# Shaping a nanobody against a streptococcal UPF0342 protein

The target is HF992_08010, a UPF0342 family protein from Streptococcus. Its site is made of helices and a short stretch of loop, with both hydrophobic and polar side chains.

Target sequence: MSENIYDLANHLERAIRKLPEYEAVASAKKEIEQNPEAATLFKEYTDFQAELQGLMQTGQLPSQDLQDRMKELSQRLEANAIVSNYLVKQQQLSVYLSDIERIVFKPLQDLI

Starting nanobody (VHH) sequence: EVQLVESGGGLVQAGGSLRLSCVASGIKFVNDFFAWYRQPPGNERDWVATIYRRSTNYADSVKGRFTVSRDNAKNTLYLQMNSLEPEDTATYYCWDFSNDIWGQGTLVTVSS

Folding the sequences together gives this model.
């Protein structure tokens, strides 16, 4: 079988979508979308994550106000079973994907 | 209950290397924002490095010598310190932004 690197990458992407861990996250996300309270909370979480990413782009450290907002948000995330379930499943998938990422980037790491 | 435990500190000669570890326990979610700080003897705690997802930032005094990384499978944050100088002598702390929790610290002493 003749395969180029982009065909292999596309095959990997499809295989990742079939992982039980991926399907668990997808199912949990649908449950969030069907629950208005969970969906609102999840949007707050994703908006906050975007704010943190912006801080990294500018090299800034988080302020006390941002810390206080994160503490309050964390309490609400923990208290919502639907969003909490998503975050647990996402963590499990993230562990699996970080192993794959390490393998994919090893050739570059060998040259640095 | 979130806990952070640093390790890997010790006595090292100038020019040497150490790798510090920070093991996080009690975390139910992917914790994306961590930092390393250090407190030189008799001085204030200084920021060293920040990691958020795949983004990293460093204090100017350690750029090119220190590398922060993480292993999500082990819930462990690392600080690789190379080309150590006597001015790097300090107690090193890891910090969890989301929970505003510090570890107990690990002492690094760099002798000339």
């Amino acid at each position: 079988m003749s395969e180029n690197i982009y065909d292999l990458a596309n095959h990997l992407e499809r295989a990742i979508r079939k992982l039980p861990e991926y399907e668990a996250v997808a199912s949990a996300k649908k449950e969030i979308e069907q629950n208005p309270e969970a969906a609102t909370l999840f949007k707050e979480y994703t908006d906050f994550q975007a704010e943190l990413q912006g801080l990294m782009q500018t090299g800034q450290l988080p302020s006390q106000d941002l810390q206080d907002r994160m503490k309050e948000l964390s309490q609400r995330l923990e208290a919502n079973a639907i969003v909490s379930n998503y975050l647990v499943k996402q963590q499990q998938l993230s562990v699996y994907l970080s192993d794959i990422e390490r393998i994919v980037f090893k050739p570059l790491q060998d040259l640095i | 209950e979130v806990q952070l435990v640093e390790s890997g500190g010790g006595l090292v000669q100038a020019g040497g290397s150490l790798r510090l570890s920070c093991v996080a326990s009690g975390i139910k979610f992917v914790n994306d924002f961590f930092a390393w700080y250090r407190q030189p003897p008799g001085n204030e705690r200084d920021w060293v490095a920040t990691i958020y997802r795949r983004s990293t930032n460093y204090a100017d005094s350690v750029k090119g010598r220190f590398t922060v990384s993480r292993d999500n499978a082990k819930n462990t944050l690392y600080l690789q310190m190379n080309s150590l100088e006597p001015e790097d002598t300090a107690t090193y702390y890891c910090w969890d932004f989301s929970n505003d929790i510090w570890g107990q610290g690990t002492l690094v002493t760099v002798s000339s």

Every structure and binding outcome here is computed rather than measured, so take each as a prediction. Numbering runs sequentially along each chain, not by an antibody scheme. Edits always belong to the binder, and the residues they touch belong to the target. Each trial is compared with the template, the best design so far.

## Trial 1

Problem: Val30 in CDR1 rests on target Gln90 and Gln91, Ile51 in CDR2 grazes Met56, and Asp100 in CDR3 forms a salt bridge with Lys71. Which way does predicted affinity move with V30L+I51K+D100F?

Solution: Sharply downward, so the template stays. No reliable pose emerges. Losing the salt bridge may hurt, as may adding charge at a position that usually faces the nanobody core, but the effects cannot be separated.

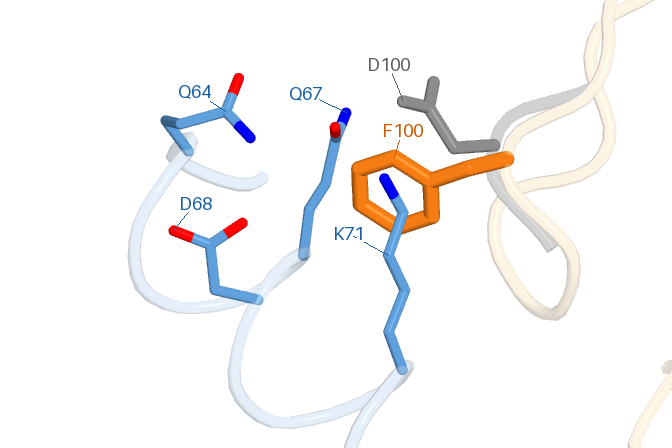
D100F, laid onto the template's pose near target Gln67, Asp68 and Lys71, with the old side chain gray, the new one orange and target residues blue. These views use one predicted model apiece and draw its polar contacts as dashes; the text follows the consensus of the predictions, so the two can differ.

## Trial 2

Problem: Lys28 brushes target Glu78 and Val88, and Ile51 grazes Met56. Asn57 lies against Met56 and hydrogen-bonds to its backbone. Would K28S+I51L+N57S be expected to bind better or worse than the template?

Solution: Worse. Ser28 has no steady partner, Leu51 still grazes Met56, and Ser57 only skims Met56 and Gly59. Binder Phe29 also leaves Glu78. Serine may be too short to reach the target backbone, though that edit is not tested alone.

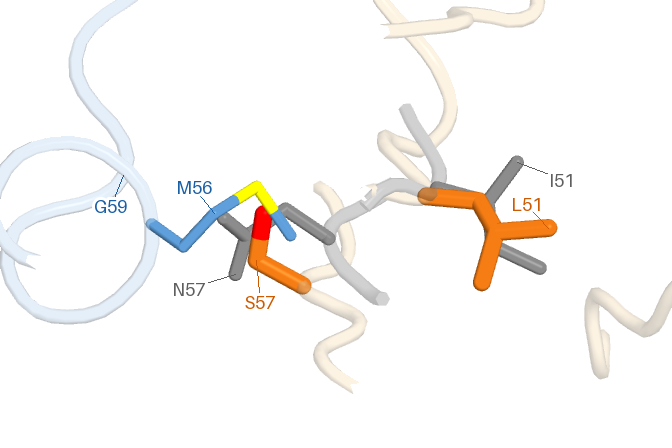
N57S and I51L beside target Met56 and Gly59.

## Trial 3

Problem: Val30 sits against target Gln90 and Gln91. Is V30I predicted to improve on the template?

Solution: No, it is a step backward. Ile30 keeps only Gln91, and binder Phe29 loses Glu78. In this setting, the extra carbon may nudge CDR1 out of place.

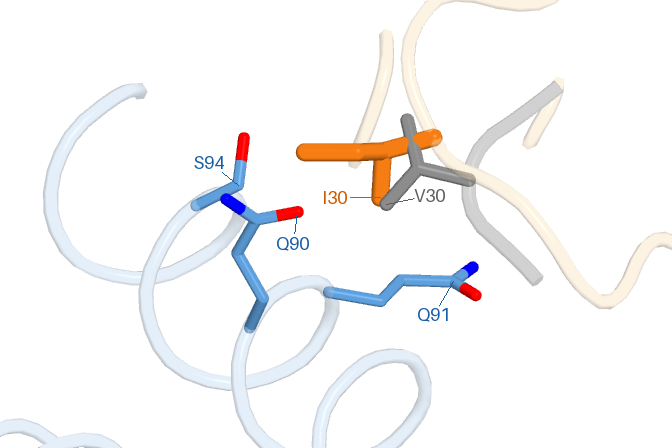
V30I beside target Gln90, Gln91 and Ser94.

## Trial 4

Problem: Ser55 in CDR2 hydrogen-bonds to target Gln53 and touches Met56. Can you tell how modelled binding shifts, if at all, with S55R?

Solution: It shifts downward. Arg55 lies along Met56 and Gln57, but the bond to Gln53 is gone. A long, flexible side chain is probably a poor substitute for a small, well-placed hydroxyl.

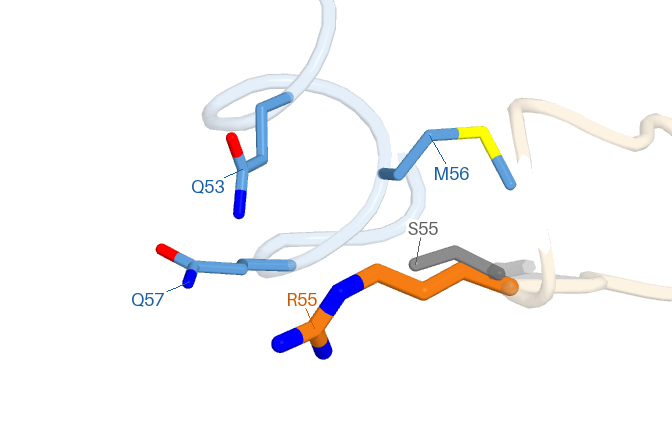
S55R beside target Gln53, Met56 and Gln57.

## Trial 5

Problem: Phe33 in CDR1 contacts target Leu52, Met56 and Pro62. In CDR2, Tyr52 covers Leu52, Gln53 and Met56, and both it and binder Arg53 hydrogen-bond to Gln49. Where does predicted affinity go with F33L+Y52S+R53F?

Solution: Steeply downward, and the complex has no dependable arrangement. Removing both rings from the hydrophobic patch around Leu52 and Met56 is a plausible cause, although the change at 53 may contribute.

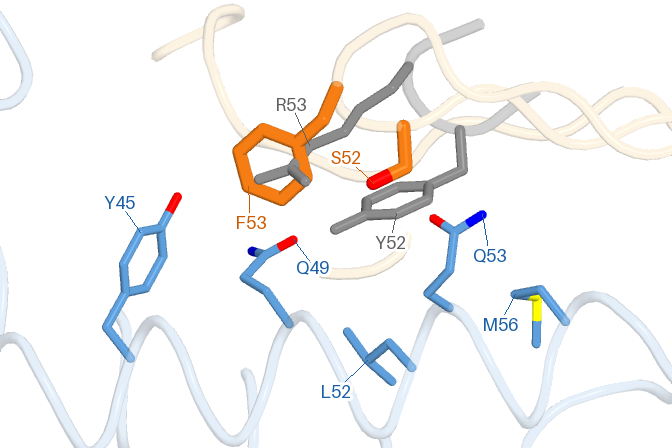
R53F and Y52S near target Gln49, Leu52, Gln53 and Met56.

## Trial 6

Problem: Ser98 in CDR3 touches target Met70. Should we expect S98Y to bind better or worse than the template?

Solution: Neither; the prediction is about the same, and serine stays. Tyr98 keeps Met70, reaches Leu52 and hydrogen-bonds to Gln49. The contacts do not explain why these additions bring no gain.

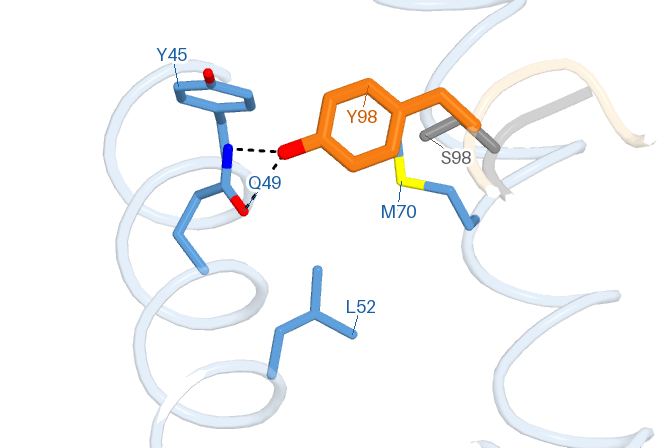
S98Y among target Tyr45, Gln49, Leu52 and Met70.

## Trial 7

Problem: Binder Tyr52 hydrogen-bonds to target Gln49 and lies across Leu52, Gln53 and Met56. Is Y52F a predicted improvement?

Solution: Yes, and Y52F enters the template. Phe52 gives up the hydrogen bond but stays in contact with all the same residues. The ring seems to be what matters here, and the hydroxyl's bond may not repay the cost of taking it out of water.

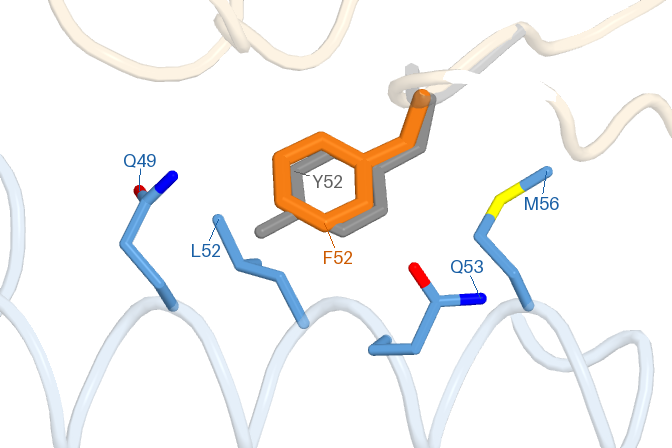
Y52F against target Gln49, Leu52, Gln53 and Met56.

## Trial 8

Problem: Ile51 hardly reaches target Met56, while Asp100 pairs with Lys71. How does computed binding shift, if at all, with I51P+D100E?

Solution: It shifts far downward, leaving no trustworthy pose. Glutamate keeps the negative charge, whereas proline removes a backbone hydrogen-bond donor and could distort the strand entering CDR2. Proline is the likelier culprit on chemical grounds, but neither edit is isolated.

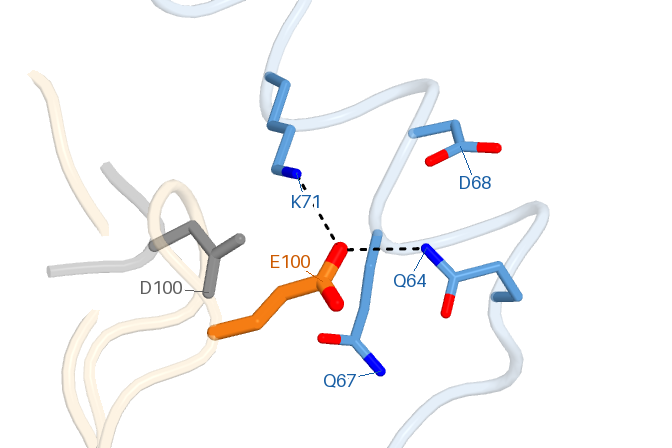
D100E near target Gln64, Gln67, Asp68 and Lys71.

## Trial 9

Problem: Thr50 in CDR2 rests on target Met56, and Arg53 now only brushes Gln49 and Gln53. Which direction does predicted affinity take with T50N+R53Y?

Solution: Downward, by a wide margin. The binder cannot be placed with confidence, so contacts offer no explanation. Asparagine may be too polar beside Met56, or the tyrosine may disturb the loop.

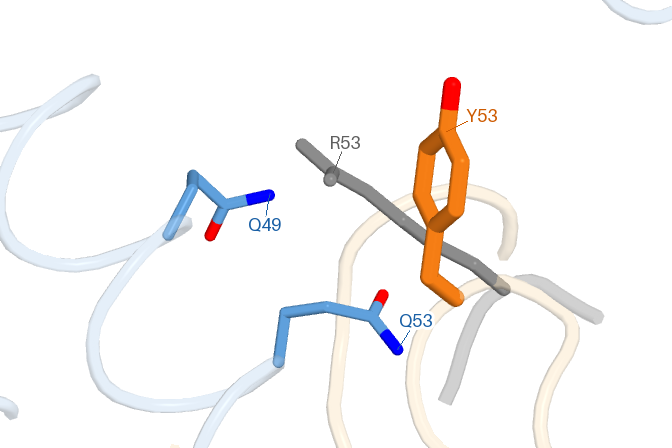
R53Y, laid onto the template's pose, near target Gln49 and Gln53.

## Trial 10

Problem: Val30 now touches target Gln91 and Ser94. Phe33 meets Leu52, Met56 and Pro62, and Ser55 bonds to Gln53 beside Met56. Is V30P+F33H+S55T expected to bind better or worse?

Solution: Much worse, with no convincing pose. Proline restricts the CDR1 backbone, histidine brings polarity to a hydrophobic patch, and threonine adds a branch near Gln53. Any of these could contribute.

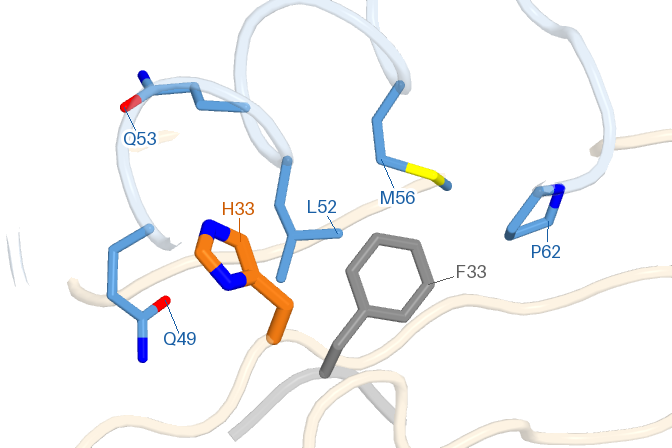
F33H near target Leu52, Met56 and Pro62.

## Trial 11

Problem: Asn57 in CDR2 hydrogen-bonds to the backbone of target Met56. Would you predict N57Q to be an improvement?

Solution: No, it is a predicted step backward. Gln57 keeps the bond and lies against Met56 and Gly59, while binder Asp100 gains contact with Gln67. These contacts do not account for the loss, though a longer side chain may cost more to hold still.

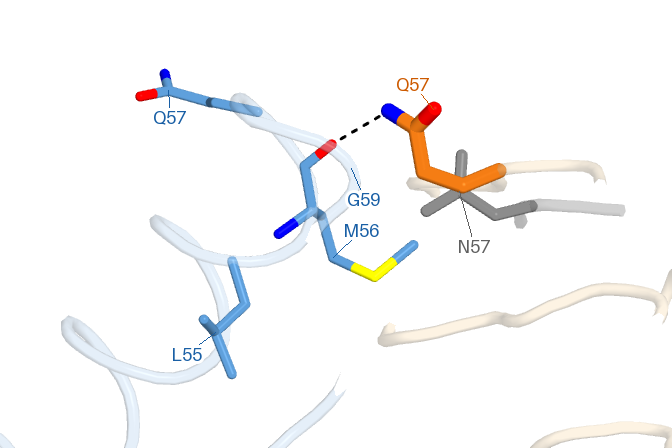
N57Q beside target Met56, Gln57 and Gly59.

## Trial 12

Problem: Phe33 sits on target Leu52, Met56 and Pro62. In CDR2, Arg54 forms a salt bridge with Glu101, and Ser55 engages Gln53 and Met56. Does modelled binding shift with F33R+R54G+S55I?

Solution: It shifts strongly downward, and the pose is uncertain. The edits put a charge on a hydrophobic patch and remove the groups that pair with Glu101 and Gln53, penalties that probably add up.

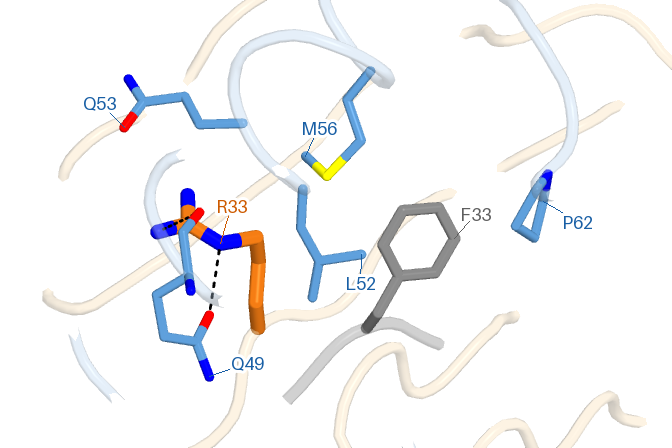
F33R near target Leu52, Met56 and Pro62.

## Trial 13

Problem: Phe29 contacts target Leu77 and Leu87, and Phe33 contacts Leu52, Met56 and Pro62. Phe97 in CDR3 nestles among Phe48, Leu52, Pro62, Leu66, Gln67 and Met70. Which way does predicted affinity move with F29L+F33D+F97S?

Solution: Far downward. The binder adopts a different pose, where Leu29 has no lasting contact, Asp33 hydrogen-bonds to Ser74, and Ser97 touches only Met70. Stripping away so much hydrophobic surface probably removes what holds the original arrangement together.

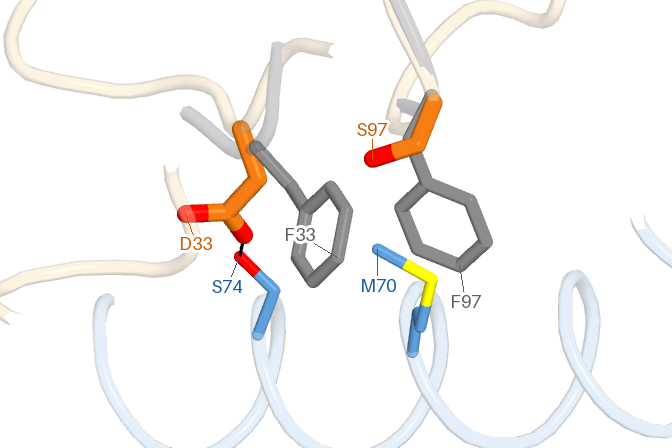
F97S and F33D near target Met70 and Ser74, with the old binder laid onto the new pose.

## Trial 14

Problem: In CDR1, Val30 touches target Gln91 and Ser94, while Asn31 grazes Gln49. Asn99 in CDR3 skims Lys71, Ser74 and Glu78. Would V30I+N31F+N99R be predicted to bind better or worse?

Solution: Better, and all three edits join the template. Phe31 settles among Tyr45, Phe48, Gln49, Leu52, Met70, Leu73, Ser74 and Leu77, and Arg99 forms a salt bridge with Glu78. Ile30 lies against Ser74, Glu78 and Leu87, with its backbone bonded to Tyr45. Elsewhere in the binder, Phe33 gains Met70, while Phe97 lets go of Phe48, Leu52 and Leu66.

Filling a largely hydrophobic pocket and adding a charge pair plausibly explain the gain, but no edit can claim it alone. Recall that V30I by itself loses ground in trial 3, so here it either suits its new surroundings or is outweighed.

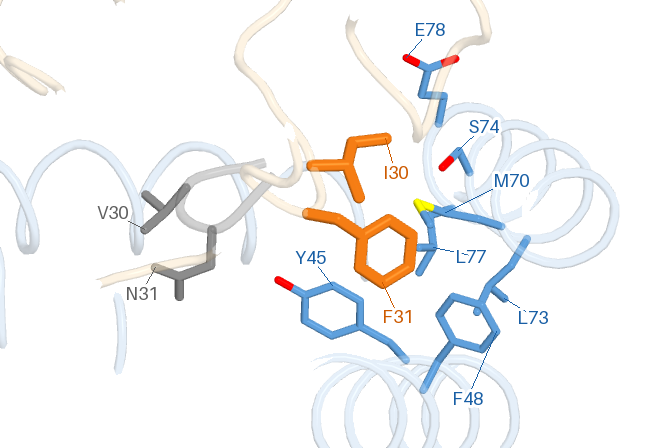
N31F and V30I among target Tyr45, Phe48, Met70, Ser74 and Leu77, with the old binder laid onto the new pose.

## Trial 15

Problem: Phe33 now contacts target Leu52, Met56, Pro62 and Met70. Is F33Y predicted to improve on the template?

Solution: No, it is roughly equal, and phenylalanine stays. Tyr33 loses Met70 but keeps the rest. With the six-membered ring preserved, the patch apparently tolerates a hydroxyl.

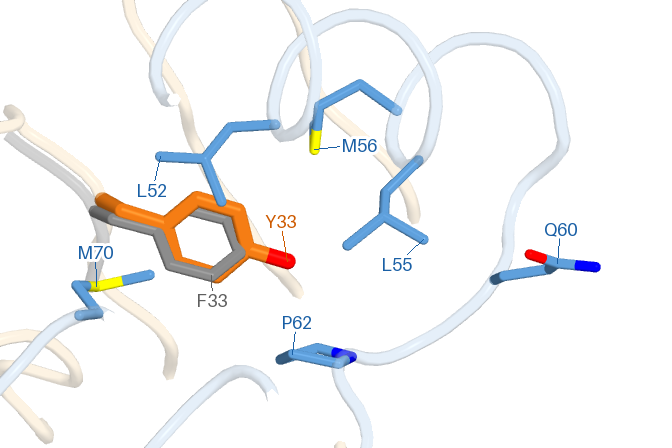
F33Y beside target Leu52, Met56, Pro62 and Met70.

## Trial 16

Problem: Lys28 in CDR1 only brushes target Gln91, and Phe97 rests on Pro62, Gln67 and Met70. Can you say how computed binding shifts, if at all, with K28I+F97M?

Solution: It shifts upward, and both edits enter the template. Ile28 lies against Leu87, Val88 and Gln91, and Met97 keeps the ring's partners. Binder Phe29 gains a backbone hydrogen bond to Gln91, while Ile30 loses Leu87 and Ser98 loses Met70. Isoleucine probably suits its hydrophobic neighbours better than lysine does, and flexible methionine may fit more easily, but their shares are unknown.

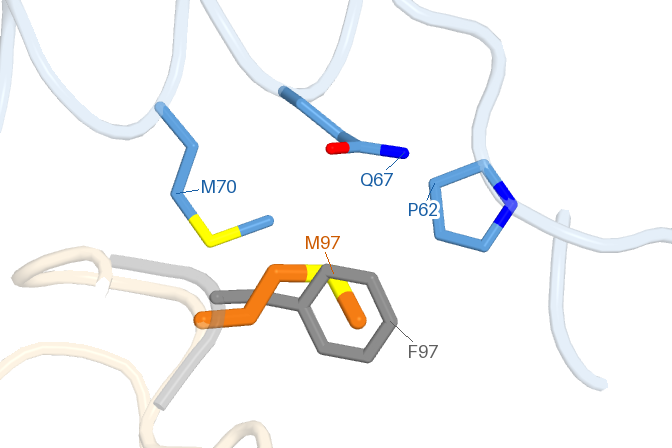
F97M against target Pro62, Gln67 and Met70.

## Trial 17

Problem: In CDR2, Arg53 skims target Gln49 and Gln53, and Thr56 grazes Met56. The backbone of Ser98 hydrogen-bonds to Ser74. In which direction does predicted affinity move with R53W+T56R+S98D?

Solution: Sharply downward. Neither Trp53 nor Arg56 finds a steady partner, Asp98 bonds to Gln49 instead of Ser74, and binder Ser55 no longer rests on Met56. Partly burying an unpaired carboxylate may be costly, and the bulkier residues may unsettle CDR2.

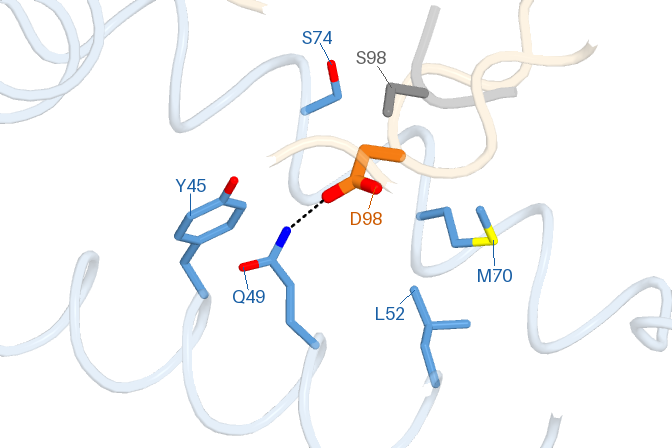
S98D among target Gln49, Leu52, Met70 and Ser74.

## Trial 18

Problem: Ser98 uses its backbone to hydrogen-bond to target Ser74. Is S98G expected to bind better or worse than the template?

Solution: Neither; it is about the same, so serine remains. Gly98 keeps that bond, and binder Arg53 gains packing and a hydrogen bond with Gln49. The serine side chain seems dispensable, as we might expect for a backbone contact.

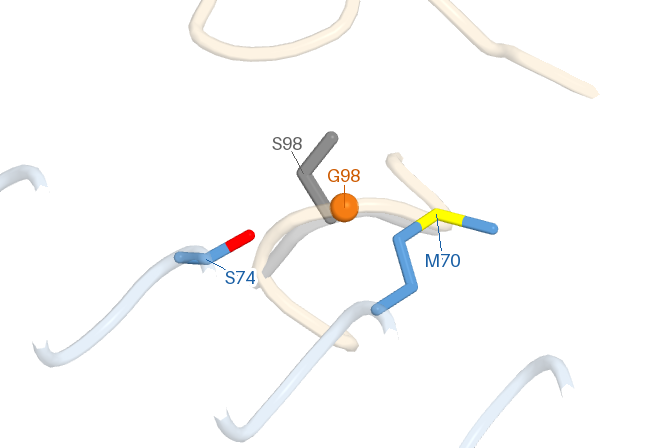
S98G beside target Met70 and Ser74.

## Trial 19

Problem: Phe31 touches target Tyr45, Phe48, Gln49, Leu52, Met70, Leu73, Ser74 and Leu77. Is F31L a predicted improvement?

Solution: No, the two are roughly equal, and the template stands. Leu31 keeps Tyr45, Phe48, Met70, Ser74 and Leu77. Binder Ile30 loses its backbone bond to Tyr45, while Ser98 regains Met70. This pocket appears to accept hydrophobic bulk with or without a ring.

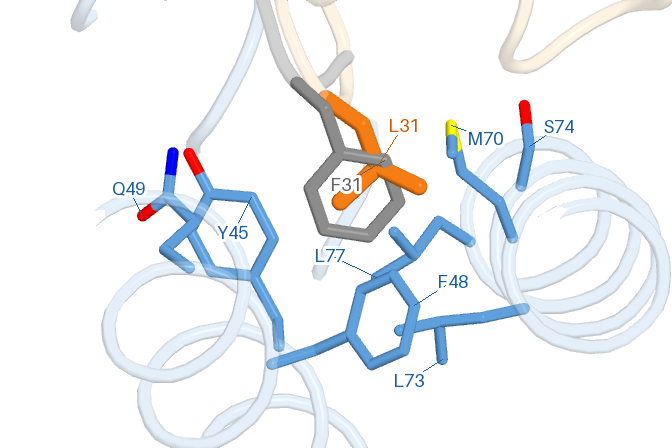
F31L among target Tyr45, Phe48, Met70, Ser74 and Leu77.

## The best design

The best design is the template from trial 16, carrying K28I+V30I+N31F+Y52F+F97M+N99R. It is predicted to be far better than the start, with moderate confidence in its modelled interface.

Final sequence: EVQLVESGGGLVQAGGSLRLSCVASGIIFIFDFFAWYRQPPGNERDWVATIFRRSTNYADSVKGRFTVSRDNAKNTLYLQMNSLEPEDTATYYCWDMSRDIWGQGTLVTVSS

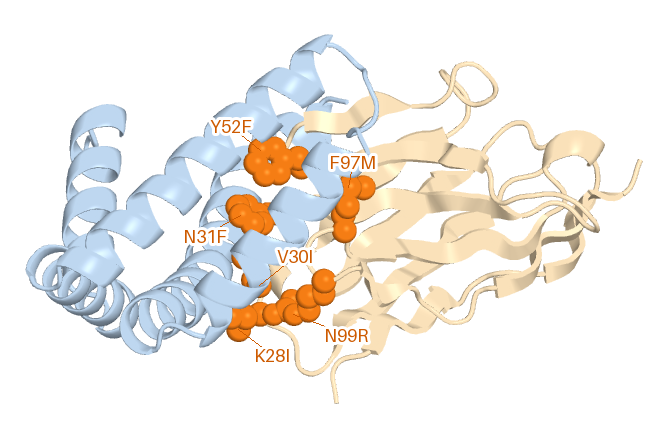
The whole final complex, with the target pale blue, the binder pale orange and side chains that differ from the start as orange spheres.

## What does this target want from a binder?

The predictions favor broad hydrophobic coverage of the helices. Binder position 31 takes phenylalanine or leucine in the pocket lined by target Tyr45, Phe48, Met70 and Leu77. Over target Leu52 and Met56, they favor rings: phenylalanine or tyrosine at 33, and phenylalanine over tyrosine at 52. Binder Ile28 and Met97, favored as a pair, cover target Leu87 and Val88 on one side and Pro62 and Met70 on the other. Framework Trp47 meets target Leu61, and binder Thr50 meets Met56.

Around this core, the favored design has short polar side chains, Ser55 and Asn57, bonded to target Gln53 and the Met56 backbone. Its Arg54, Arg99 and Asp100 pair with target Glu101, Glu78 and Lys71 respectively, though none of these bridges is tested alone. Position 98 tolerates glycine or tyrosine in the templates where they are tried, and isoleucine at 30 is favored only in company with other edits.

The predictions argue against arginine at 55 and glutamine at 57. They also disfavor combinations that put charge at 33 or 98, strip rings from the core in favor of small polar residues, or place lysine or proline at 51. Added contacts alone do not guarantee a predicted gain, so ask whether each side chain's chemistry and length suit the surface it faces.